Side-chain preferences of a nanobody against a Bacteroidota zinc ribbon protein

The site on this putative zinc ribbon domain-containing protein from Bacteroidota mixes greasy, polar and charged side chains across helices and loops. A binder has to cover the nonpolar surface while giving new partners to any polar groups that it cuts off from water.

Target sequence: MKPSINICQSCGMPMHHLIDFGTNKDSTVNTDYCRFCFVKGKFVDHGITLDQKIEQNIAFEEKRGMRREDATILAHSTLPNLRRWKGLKPVE

Starting nanobody (VHH) sequence: EVQLLESGGGLVQPGGSLRLSCAASGFTIGDYGMYWVRQAPGKGPEWVSTITSGTGRTYYADSVKGRFTISRDNSKNTLYLQMNSLRAEDTAVYYCAKTVLGDDGRLKPYRGQGTLVTVSS

Predicted complex (target, then binder):
């Protein structure tokens, strides 16, 4: 089992348990992405821009009770450095 | 050891300009998303601007769009915030920040000690 420091490289969700991980095309476990982001070798939200993903993360944390300013800081401290989003061109 | 040292703050009149610098050590700034937050007296922190790793896509809070420009110089390992058309509401301590991995497995901000910007007549 991977150490508890694994985080989803798409949304930043911590992945503590085997069930948290996504799946490759051959149904084996993917250790980079969580079960909500990566299913059978594909991103559930393929085609989404980083801007859109940031807003989705902010909205998710607001729904869970976080102040929007705090959720904004969290999203910008998490997403730009994740494997899925690194190196995207400024214009998509 | 990761270190971030902000500089360039000071007293400026409304309408004026300042360029903030953030000298980084212990990592290569171009490999990470970098961002500025600010904290006005008596208020909570406010996200200002982000530059992403690699190609350097930029994002700005609505309150600063068109007036502030985030940039970096990888040869100097330094992040910048060019602030133009400054207003009294921009008065704050400005921090540059980088994402680090916390003990609980979550990415968390790491910020420097900050540099004070005061916009006053």
């Amino acid at each position: 089992m991977k150490p508890s420091i694994n985080i989803c490289q798409s949304c930043g969700m911590p992945m503590h348990h085997l069930i948290d991980f996504g799946t490759n095309k051959d149904s084996t476990v993917n250790t980079d992405y969580c079960r909500f982001c990566f299913v059978k070798g594909k991103f559930v939200d393929h085609g989404i821009t980083l801007d859109q993903k940031i807003e989705q993360n902010i909205a998710f944390e607001e729904k869970r009770g976080m102040r929007r300013e705090d959720a904004t800081i969290l999203a910008h401290s998490t997403l730009p450095n994740l494997r899925r989003w690194k190196g995207l061109k400024p214009v998509e | 050891e990761v270190q971030l040292l902000e500089s360039g703050g000071g007293l400026v009149q409304p309408g004026g300009s300042l360029r903030l610098s953030c000298a980084a050590s212990g990592f290569t700034i171009g490999d990470y998303g970098m961002y500025w937050v600010r904290q006005a007296p008596g208020k909570g922190p406010e996200w200002v601007s982000t530059i992403t790793s690699g190609t350097g896509r930029t994002y700005y809070a609505d309150s600063v769009k068109g007036r502030f420009t985030i940039s970096r110089d990888n040869s100097k390992n330094t992040l910048y915030l060019q602030m133009n058309s400054l207003r009294a509401e921009d008065t704050a301590v400005y921090y540059c920040a980088k994402t680090v991995l916390g003990d609980d497995g979550r990415l968390k901000p790491y910020r420097g000690q900050g540099t004070l910007v005061t916009v006053s007549s």

All structures and binding outcomes here were estimated by computation, and none was measured. Numbering runs sequentially along each chain and follows no antibody scheme.

In the starting model, the binder's Y35 and framework residues P45 and W47 lay along the target helix spanning T72 to S77. CDR2 reached target P80 and the C-terminal loop, while CDR3 met target I7, S77 and T78. Each step made one replacement in the baseline, meaning the best design up to that point.

Step 1 was R57G in CDR2, where the arginine hydrogen-bonded to the backbone of target K89 and rested on P90. The replacement was predicted to stabilize the complex and entered the baseline. The glycine only grazed K89, the binder shifted on the target, and binder Y59 lost contact with target H76. Removing a long, positive side chain beside a lysine may have allowed a better overall fit that outweighed the lost hydrogen bond.

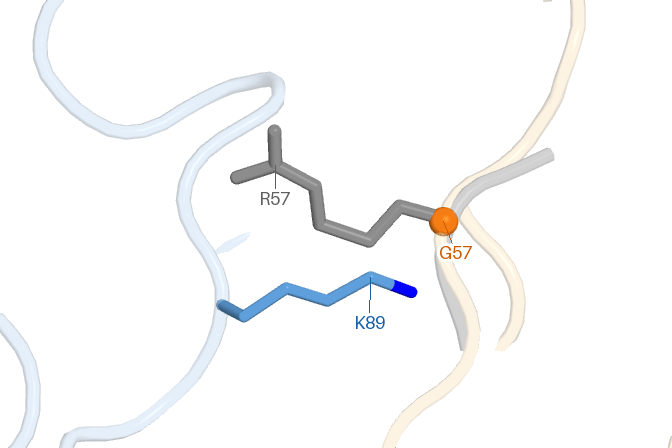
R57G near target K89, with the old binder superposed on the new pose, the old side chain in gray, the new residue in orange and the target in blue. The close-ups each come from a single predicted structure, whose polar contacts are dashed; the text counts only contacts that most of the models share.

Step 2, R106E, reversed the charge of a CDR3 arginine that sat close to the likewise positive target R64. The variant matched the baseline in predicted binding and was not kept. The glutamate found no lasting partner, so any repulsion it relieved was probably minor.

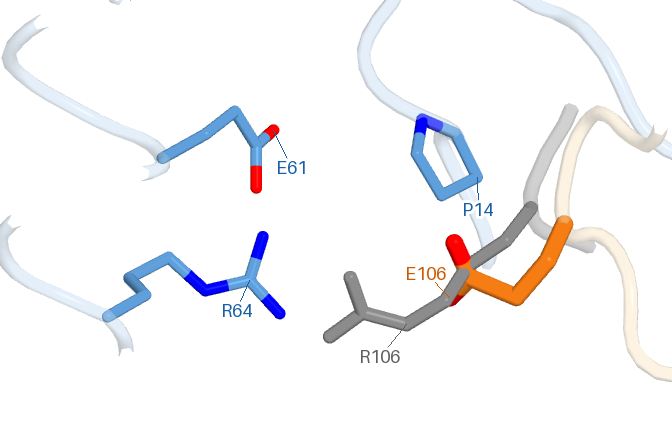
R106E with target P14, E61 and R64.

Step 3 was S53A in CDR2. The serine hydrogen-bonded to target N81 through its backbone and to target K86 through its hydroxyl. The variant underperformed the baseline in the prediction and was dropped. Alanine only brushed target K86 and G87, and the binder moved, suggesting that the hydroxyl helped to fix CDR2 against this loop.

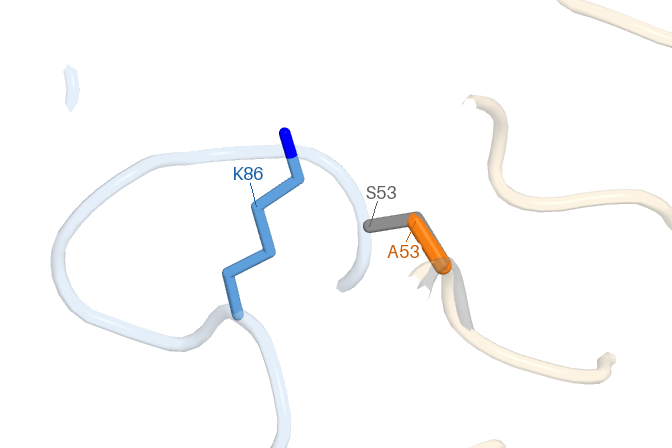
S53A near target K86, with the old binder superposed on the new pose.

Step 4, L107P, replaced a CDR3 leucine that lay against target T78. It sharply reduced predicted binding, and leucine stayed. The complex could no longer be modelled reliably, which left no new contacts to interpret. Proline restricts the backbone and lacks an amide hydrogen, so it may have distorted the loop.

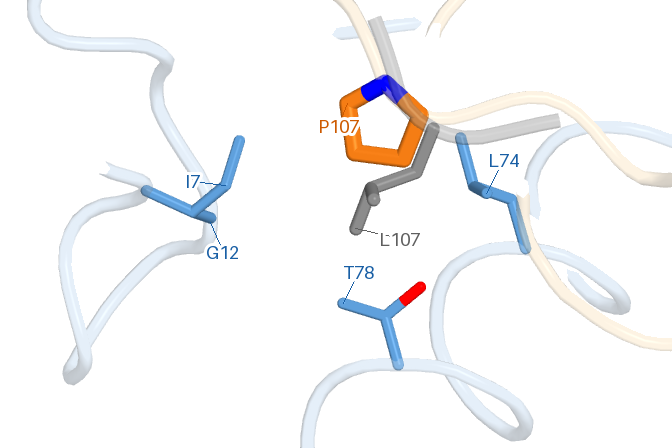
L107P with target I7, G12, L74 and T78.

Step 5 was Y59D in CDR2, where the tyrosine now leaned on target P80, K89 and P90. This was predicted to destabilize the complex severely and was rejected. No dependable binding orientation emerged. Aspartate probably covered too little of the nonpolar surface, and its charge may have been unwelcome near target D51, a partner of the tyrosine in the starting model.

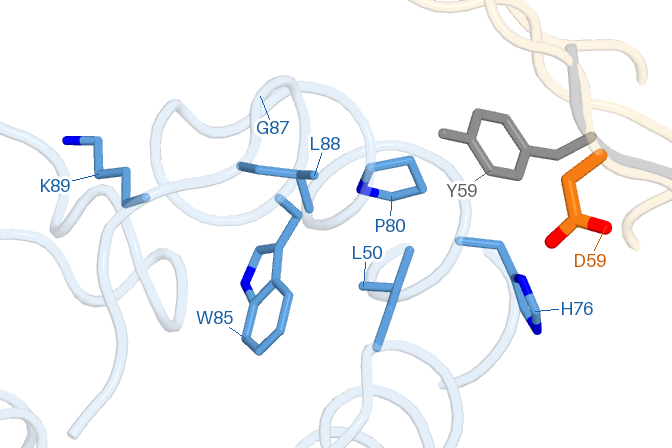
Y59D among target residues including L50, H76, P80 and K89.

Step 6, L107F, put an aromatic ring in place of the leucine resting on target T78. The variant surpassed the baseline as a predicted binder, making R57G/L107F the new baseline. Phenylalanine kept the contact with T78 and also reached target I7. The larger side chain plausibly did more to bridge the helix and the N-terminal loop.

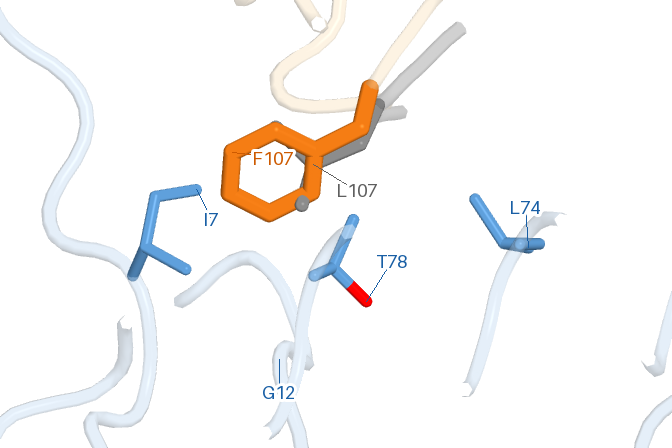
L107F with target I7, G12, L74 and T78.

Step 7 was L101M, at a CDR3 leucine in contact with target I7. The modelled binder fell short of the baseline, so leucine was retained. Methionine also touched I7, and binder S53 even gained a backbone hydrogen bond to target K86. The contacts did not explain the decline, although a more flexible side chain may cost more to hold still.

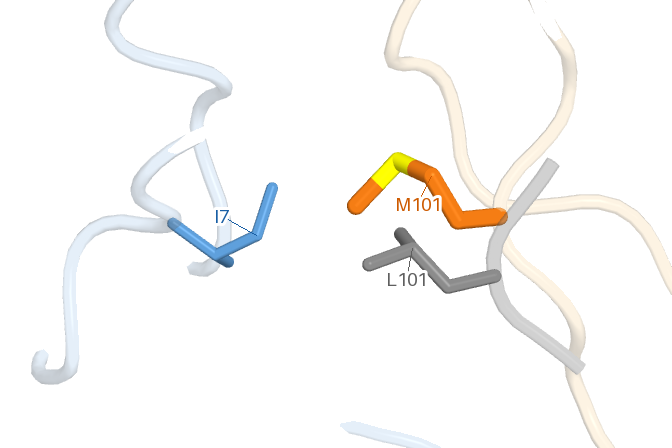
L101M beside target I7.

Step 8, T99N, changed a CDR3 threonine that hydrogen-bonded to target S77. It improved predicted binding, and the baseline became R57G/T99N/L107F. Asparagine kept the bond to S77. Elsewhere, binder S53 gained a side-chain hydrogen bond to target N81 and a backbone one to K86, while binder R106 settled against target P14. The longer reach of the amide may have satisfied S77 while letting both CDR2 and CDR3 sit more favorably.

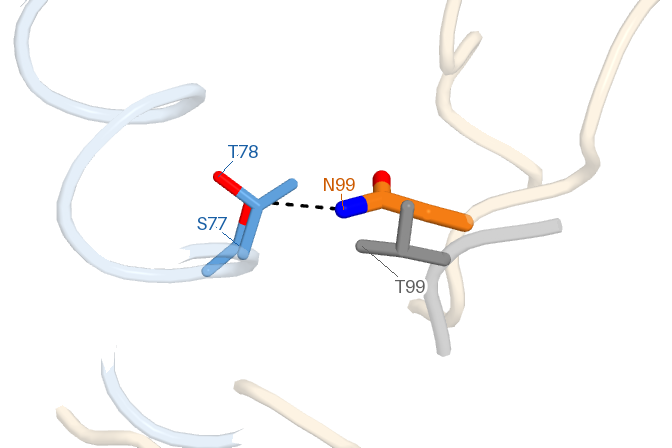
T99N with target S77 and T78.

Step 9 was F107D, which exchanged the ring spanning target I7 and T78 for a small acid. The computed stability of the complex was about the same, and phenylalanine stayed. Aspartate gave up the nonpolar contacts but hydrogen-bonded to T78, while binder S53 lost its side-chain bond to target N81. Threonine offers both a methyl and a hydroxyl group, so a polar contact may have made up for the lost packing.

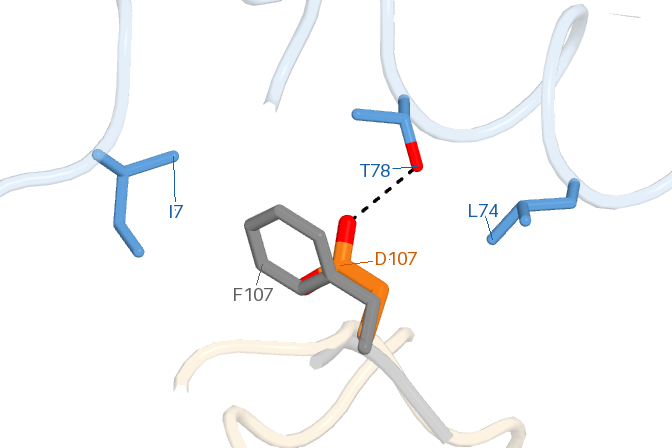
F107D with target I7, L74 and T78.

Step 10, G105V, added a branched side chain to a CDR3 glycine that skimmed target I5, I7, P14 and H16. The baseline remained by far the better predicted binder. Valine made no lasting contact, and the nanobody shifted. Binder D103 lost its salt bridge with target K2, and binder D104 lost its backbone hydrogen bond to target H16. Binder N99 switched from the side chain of target S77 to its backbone, and binder R106 picked up target L74. The loop probably needed the small size of glycine or its unusual backbone freedom.

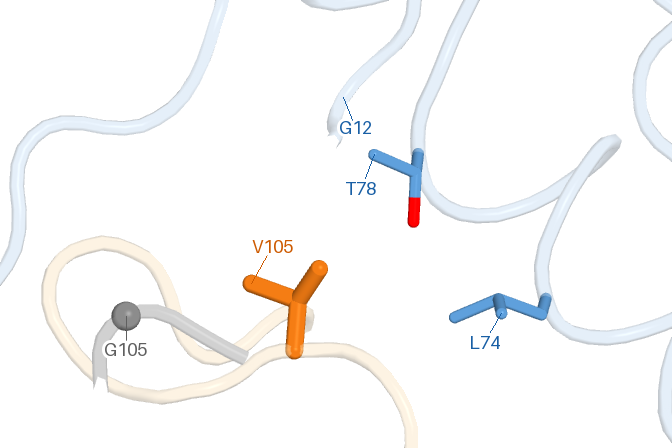
G105V with target G12, L74 and T78, the old binder superposed on the new pose.

Step 11 was D103E, lengthening the CDR3 acid that formed a salt bridge with target K2. The variant performed like the baseline in the prediction and was set aside. Glutamate lay against K2 without forming the bridge, which suggested that the ion pair was either weak or easily compensated.

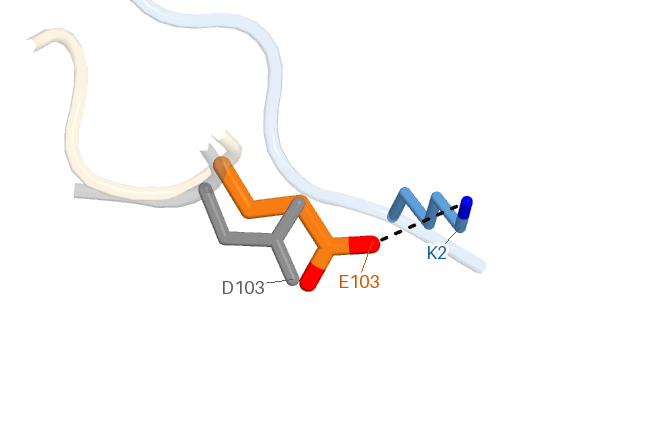
D103E beside target K2.

Step 12, D103Y, replaced the same partner of target K2 with an uncharged aromatic residue. It did essentially nothing to predicted binding, so aspartate remained. Tyrosine made only glancing contact with target M1 and I5. The contacts of binder Y35 with target I73 and of binder R106 with target P14 also lapsed, as did the backbone bond from binder S53 to target K86. Apparently neither these nor the salt bridge were indispensable.

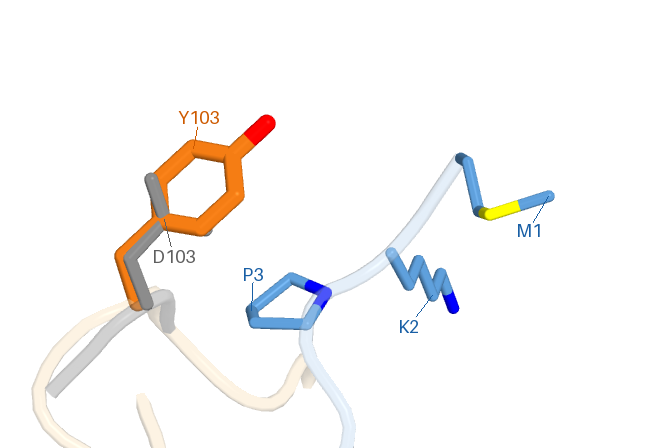
D103Y with target M1, K2 and P3.

Step 13 was K108R, at a CDR3 lysine with no persistent target contact. The modelled complex was about as stable as before, and the replacement was not adopted. Arginine found no partner either, consistent with a charge-preserving swap outside the interface.

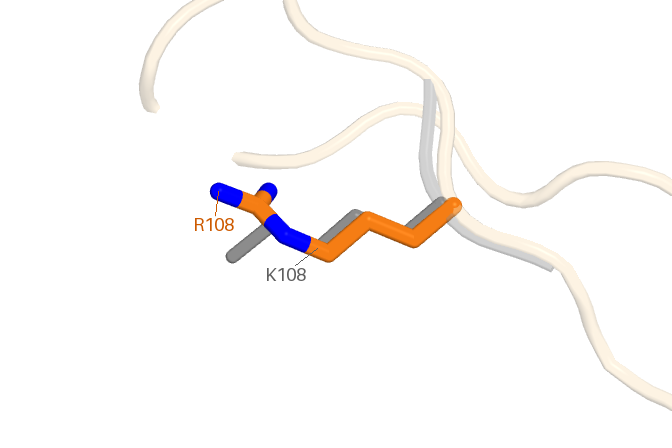
K108R, with no target residue near enough to be shown.

Step 14, Y59R, replaced the CDR2 tyrosine, which by then rested on target L50 and P80. The variant equalled the baseline in predicted binding, and tyrosine stayed. Arginine preserved both contacts and added a salt bridge with target D51. Its long side chain probably stood in for the ring in a way that aspartate could not, while the new ion pair brought no net gain.

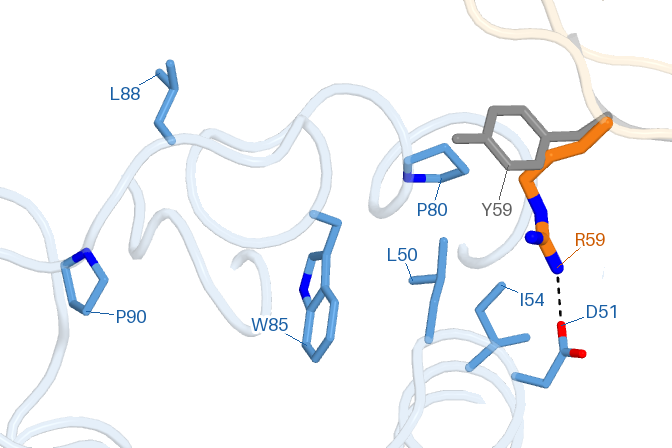
Y59R among target residues including L50, D51 and P80.

Step 15 was Y35F, removing the hydroxyl from a CDR1 tyrosine that lay on target I73 and S77. The variant was predicted to bind far less well than the baseline and was discarded. It could not be placed on the target with any certainty. The tyrosine had shown no hydrogen bond to the target, so its contacts did not account for the loss. The hydroxyl may have supported the binder's own structure or suited the polar surroundings of S77.

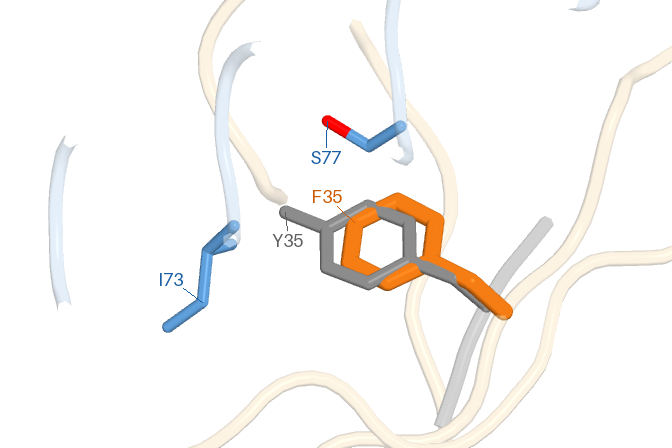
Y35F with target I73 and S77.

Step 16, D103P, put proline in place of the aspartate paired with target K2. Predicted binding hardly changed, and the baseline stood. Proline had only a light contact with target I5. With glutamate, tyrosine and proline all tolerated, this position seemed to demand neither a particular charge nor a particular shape.

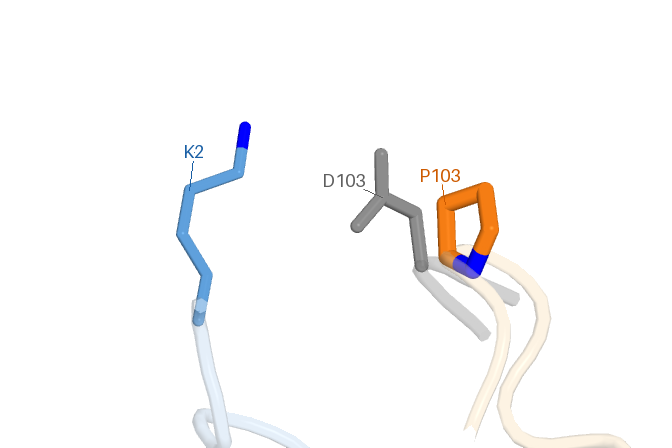
D103P near target K2.

Step 17 was T58V, at a CDR2 threonine that had no consistent contact with the target. It left the predicted stability of the complex about where it was and was not carried forward. Valine, similar in shape, also stayed unengaged, so the hydroxyl probably mattered little here.

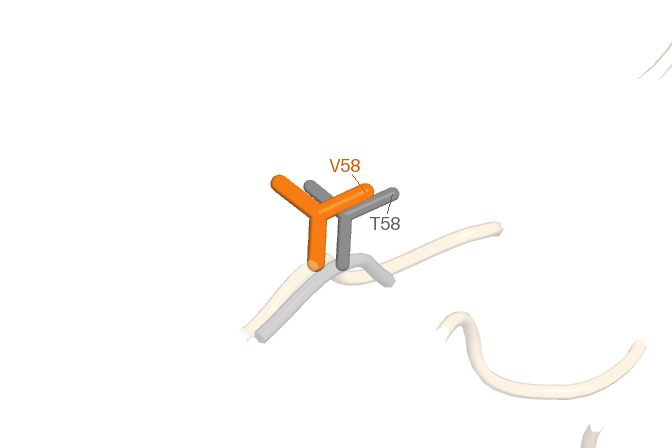
T58V, with no target residue within drawing range.

Step 18, T50D, changed a CDR2 threonine that hydrogen-bonded to the backbone of target H76. The baseline was predicted to be much the stronger binder and was retained. Aspartate only grazed target H76, S77 and P80, and binder Y35 lost contact with target I73. A hydroxyl can donate a hydrogen bond to a backbone carbonyl, whereas a carboxylate cannot, so the replacement probably traded that bond for an unpaired charge against the helix.

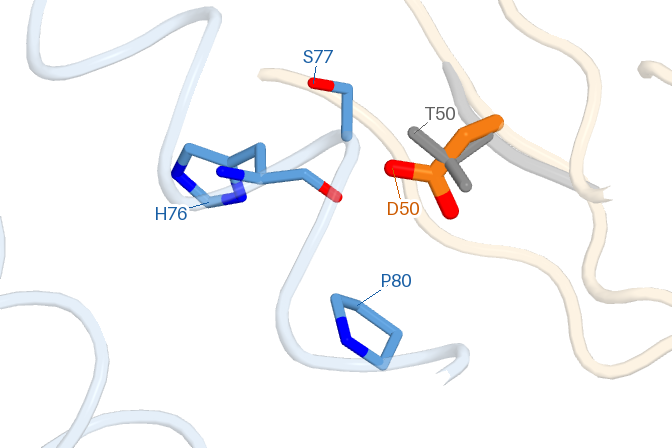
T50D with target H76, S77 and P80.

Step 19 was D104K, reversing the charge of a CDR3 residue whose backbone hydrogen-bonded to target H16. The modelled binder performed on a par with the baseline, which stayed in place. Lysine kept the backbone bond, although neighboring D103 lost its salt bridge with target K2. The position probably tolerated the reversal because its contact ran through the main chain.

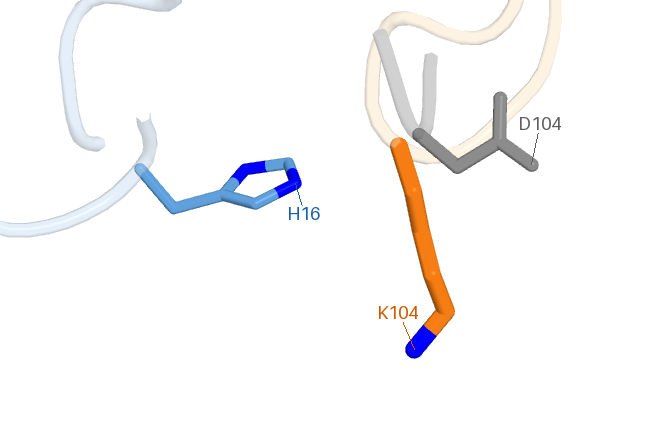
D104K beside target H16.

The best design overall was R57G/T99N/L107F. It was predicted to bind far better than the starting nanobody, and its interface was modelled with confidence.

Final sequence: EVQLLESGGGLVQPGGSLRLSCAASGFTIGDYGMYWVRQAPGKGPEWVSTITSGTGGTYYADSVKGRFTISRDNSKNTLYLQMNSLRAEDTAVYYCAKNVLGDDGRFKPYRGQGTLVTVSS

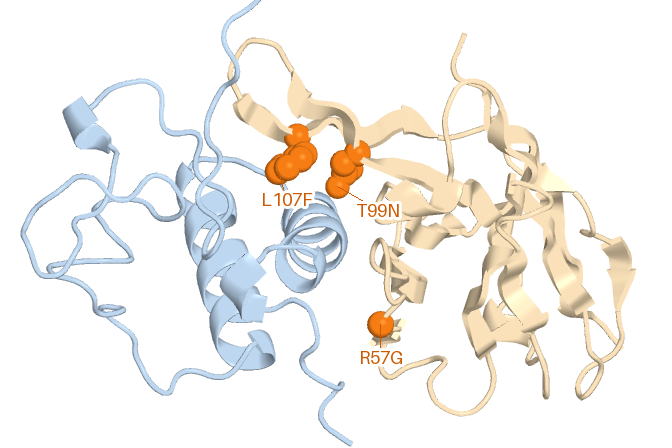
The whole final complex, with the target in pale blue, the binder in pale orange and the side chains that differ from the start as orange spheres.

The predictions favored a binder that covered the target's helical surface from I73 to N81 and met its polar groups with neutral hydrogen-bonding partners. Binder framework residues V37, P45 and W47 surrounded target I73, though they were never varied. Nearby, the preferred binder residues were tyrosine with its hydroxyl at 35, threonine at 50 for the backbone of target H76, serine at 53 for target N81 and K86, and asparagine at 99 for target S77. Binder position 59 called for a side chain large enough to cover target L50 and P80, whether tyrosine or arginine, and 57 did better as glycine than as arginine.

Toward the target's N-terminal loops, the models favored binder leucine over methionine at 101 and glycine over valine at 105. At binder position 107, phenylalanine across target I7 and T78 improved on leucine, and aspartate bonded to T78 did about as well as the ring. The replacements tried at binder positions 58, 103, 104, 106 and 108 made little difference, and making or breaking a salt bridge was a poor guide to predicted binding. The predictions argued most strongly against aspartate at 50 or 59, phenylalanine at 35, valine at 105 and proline at 107.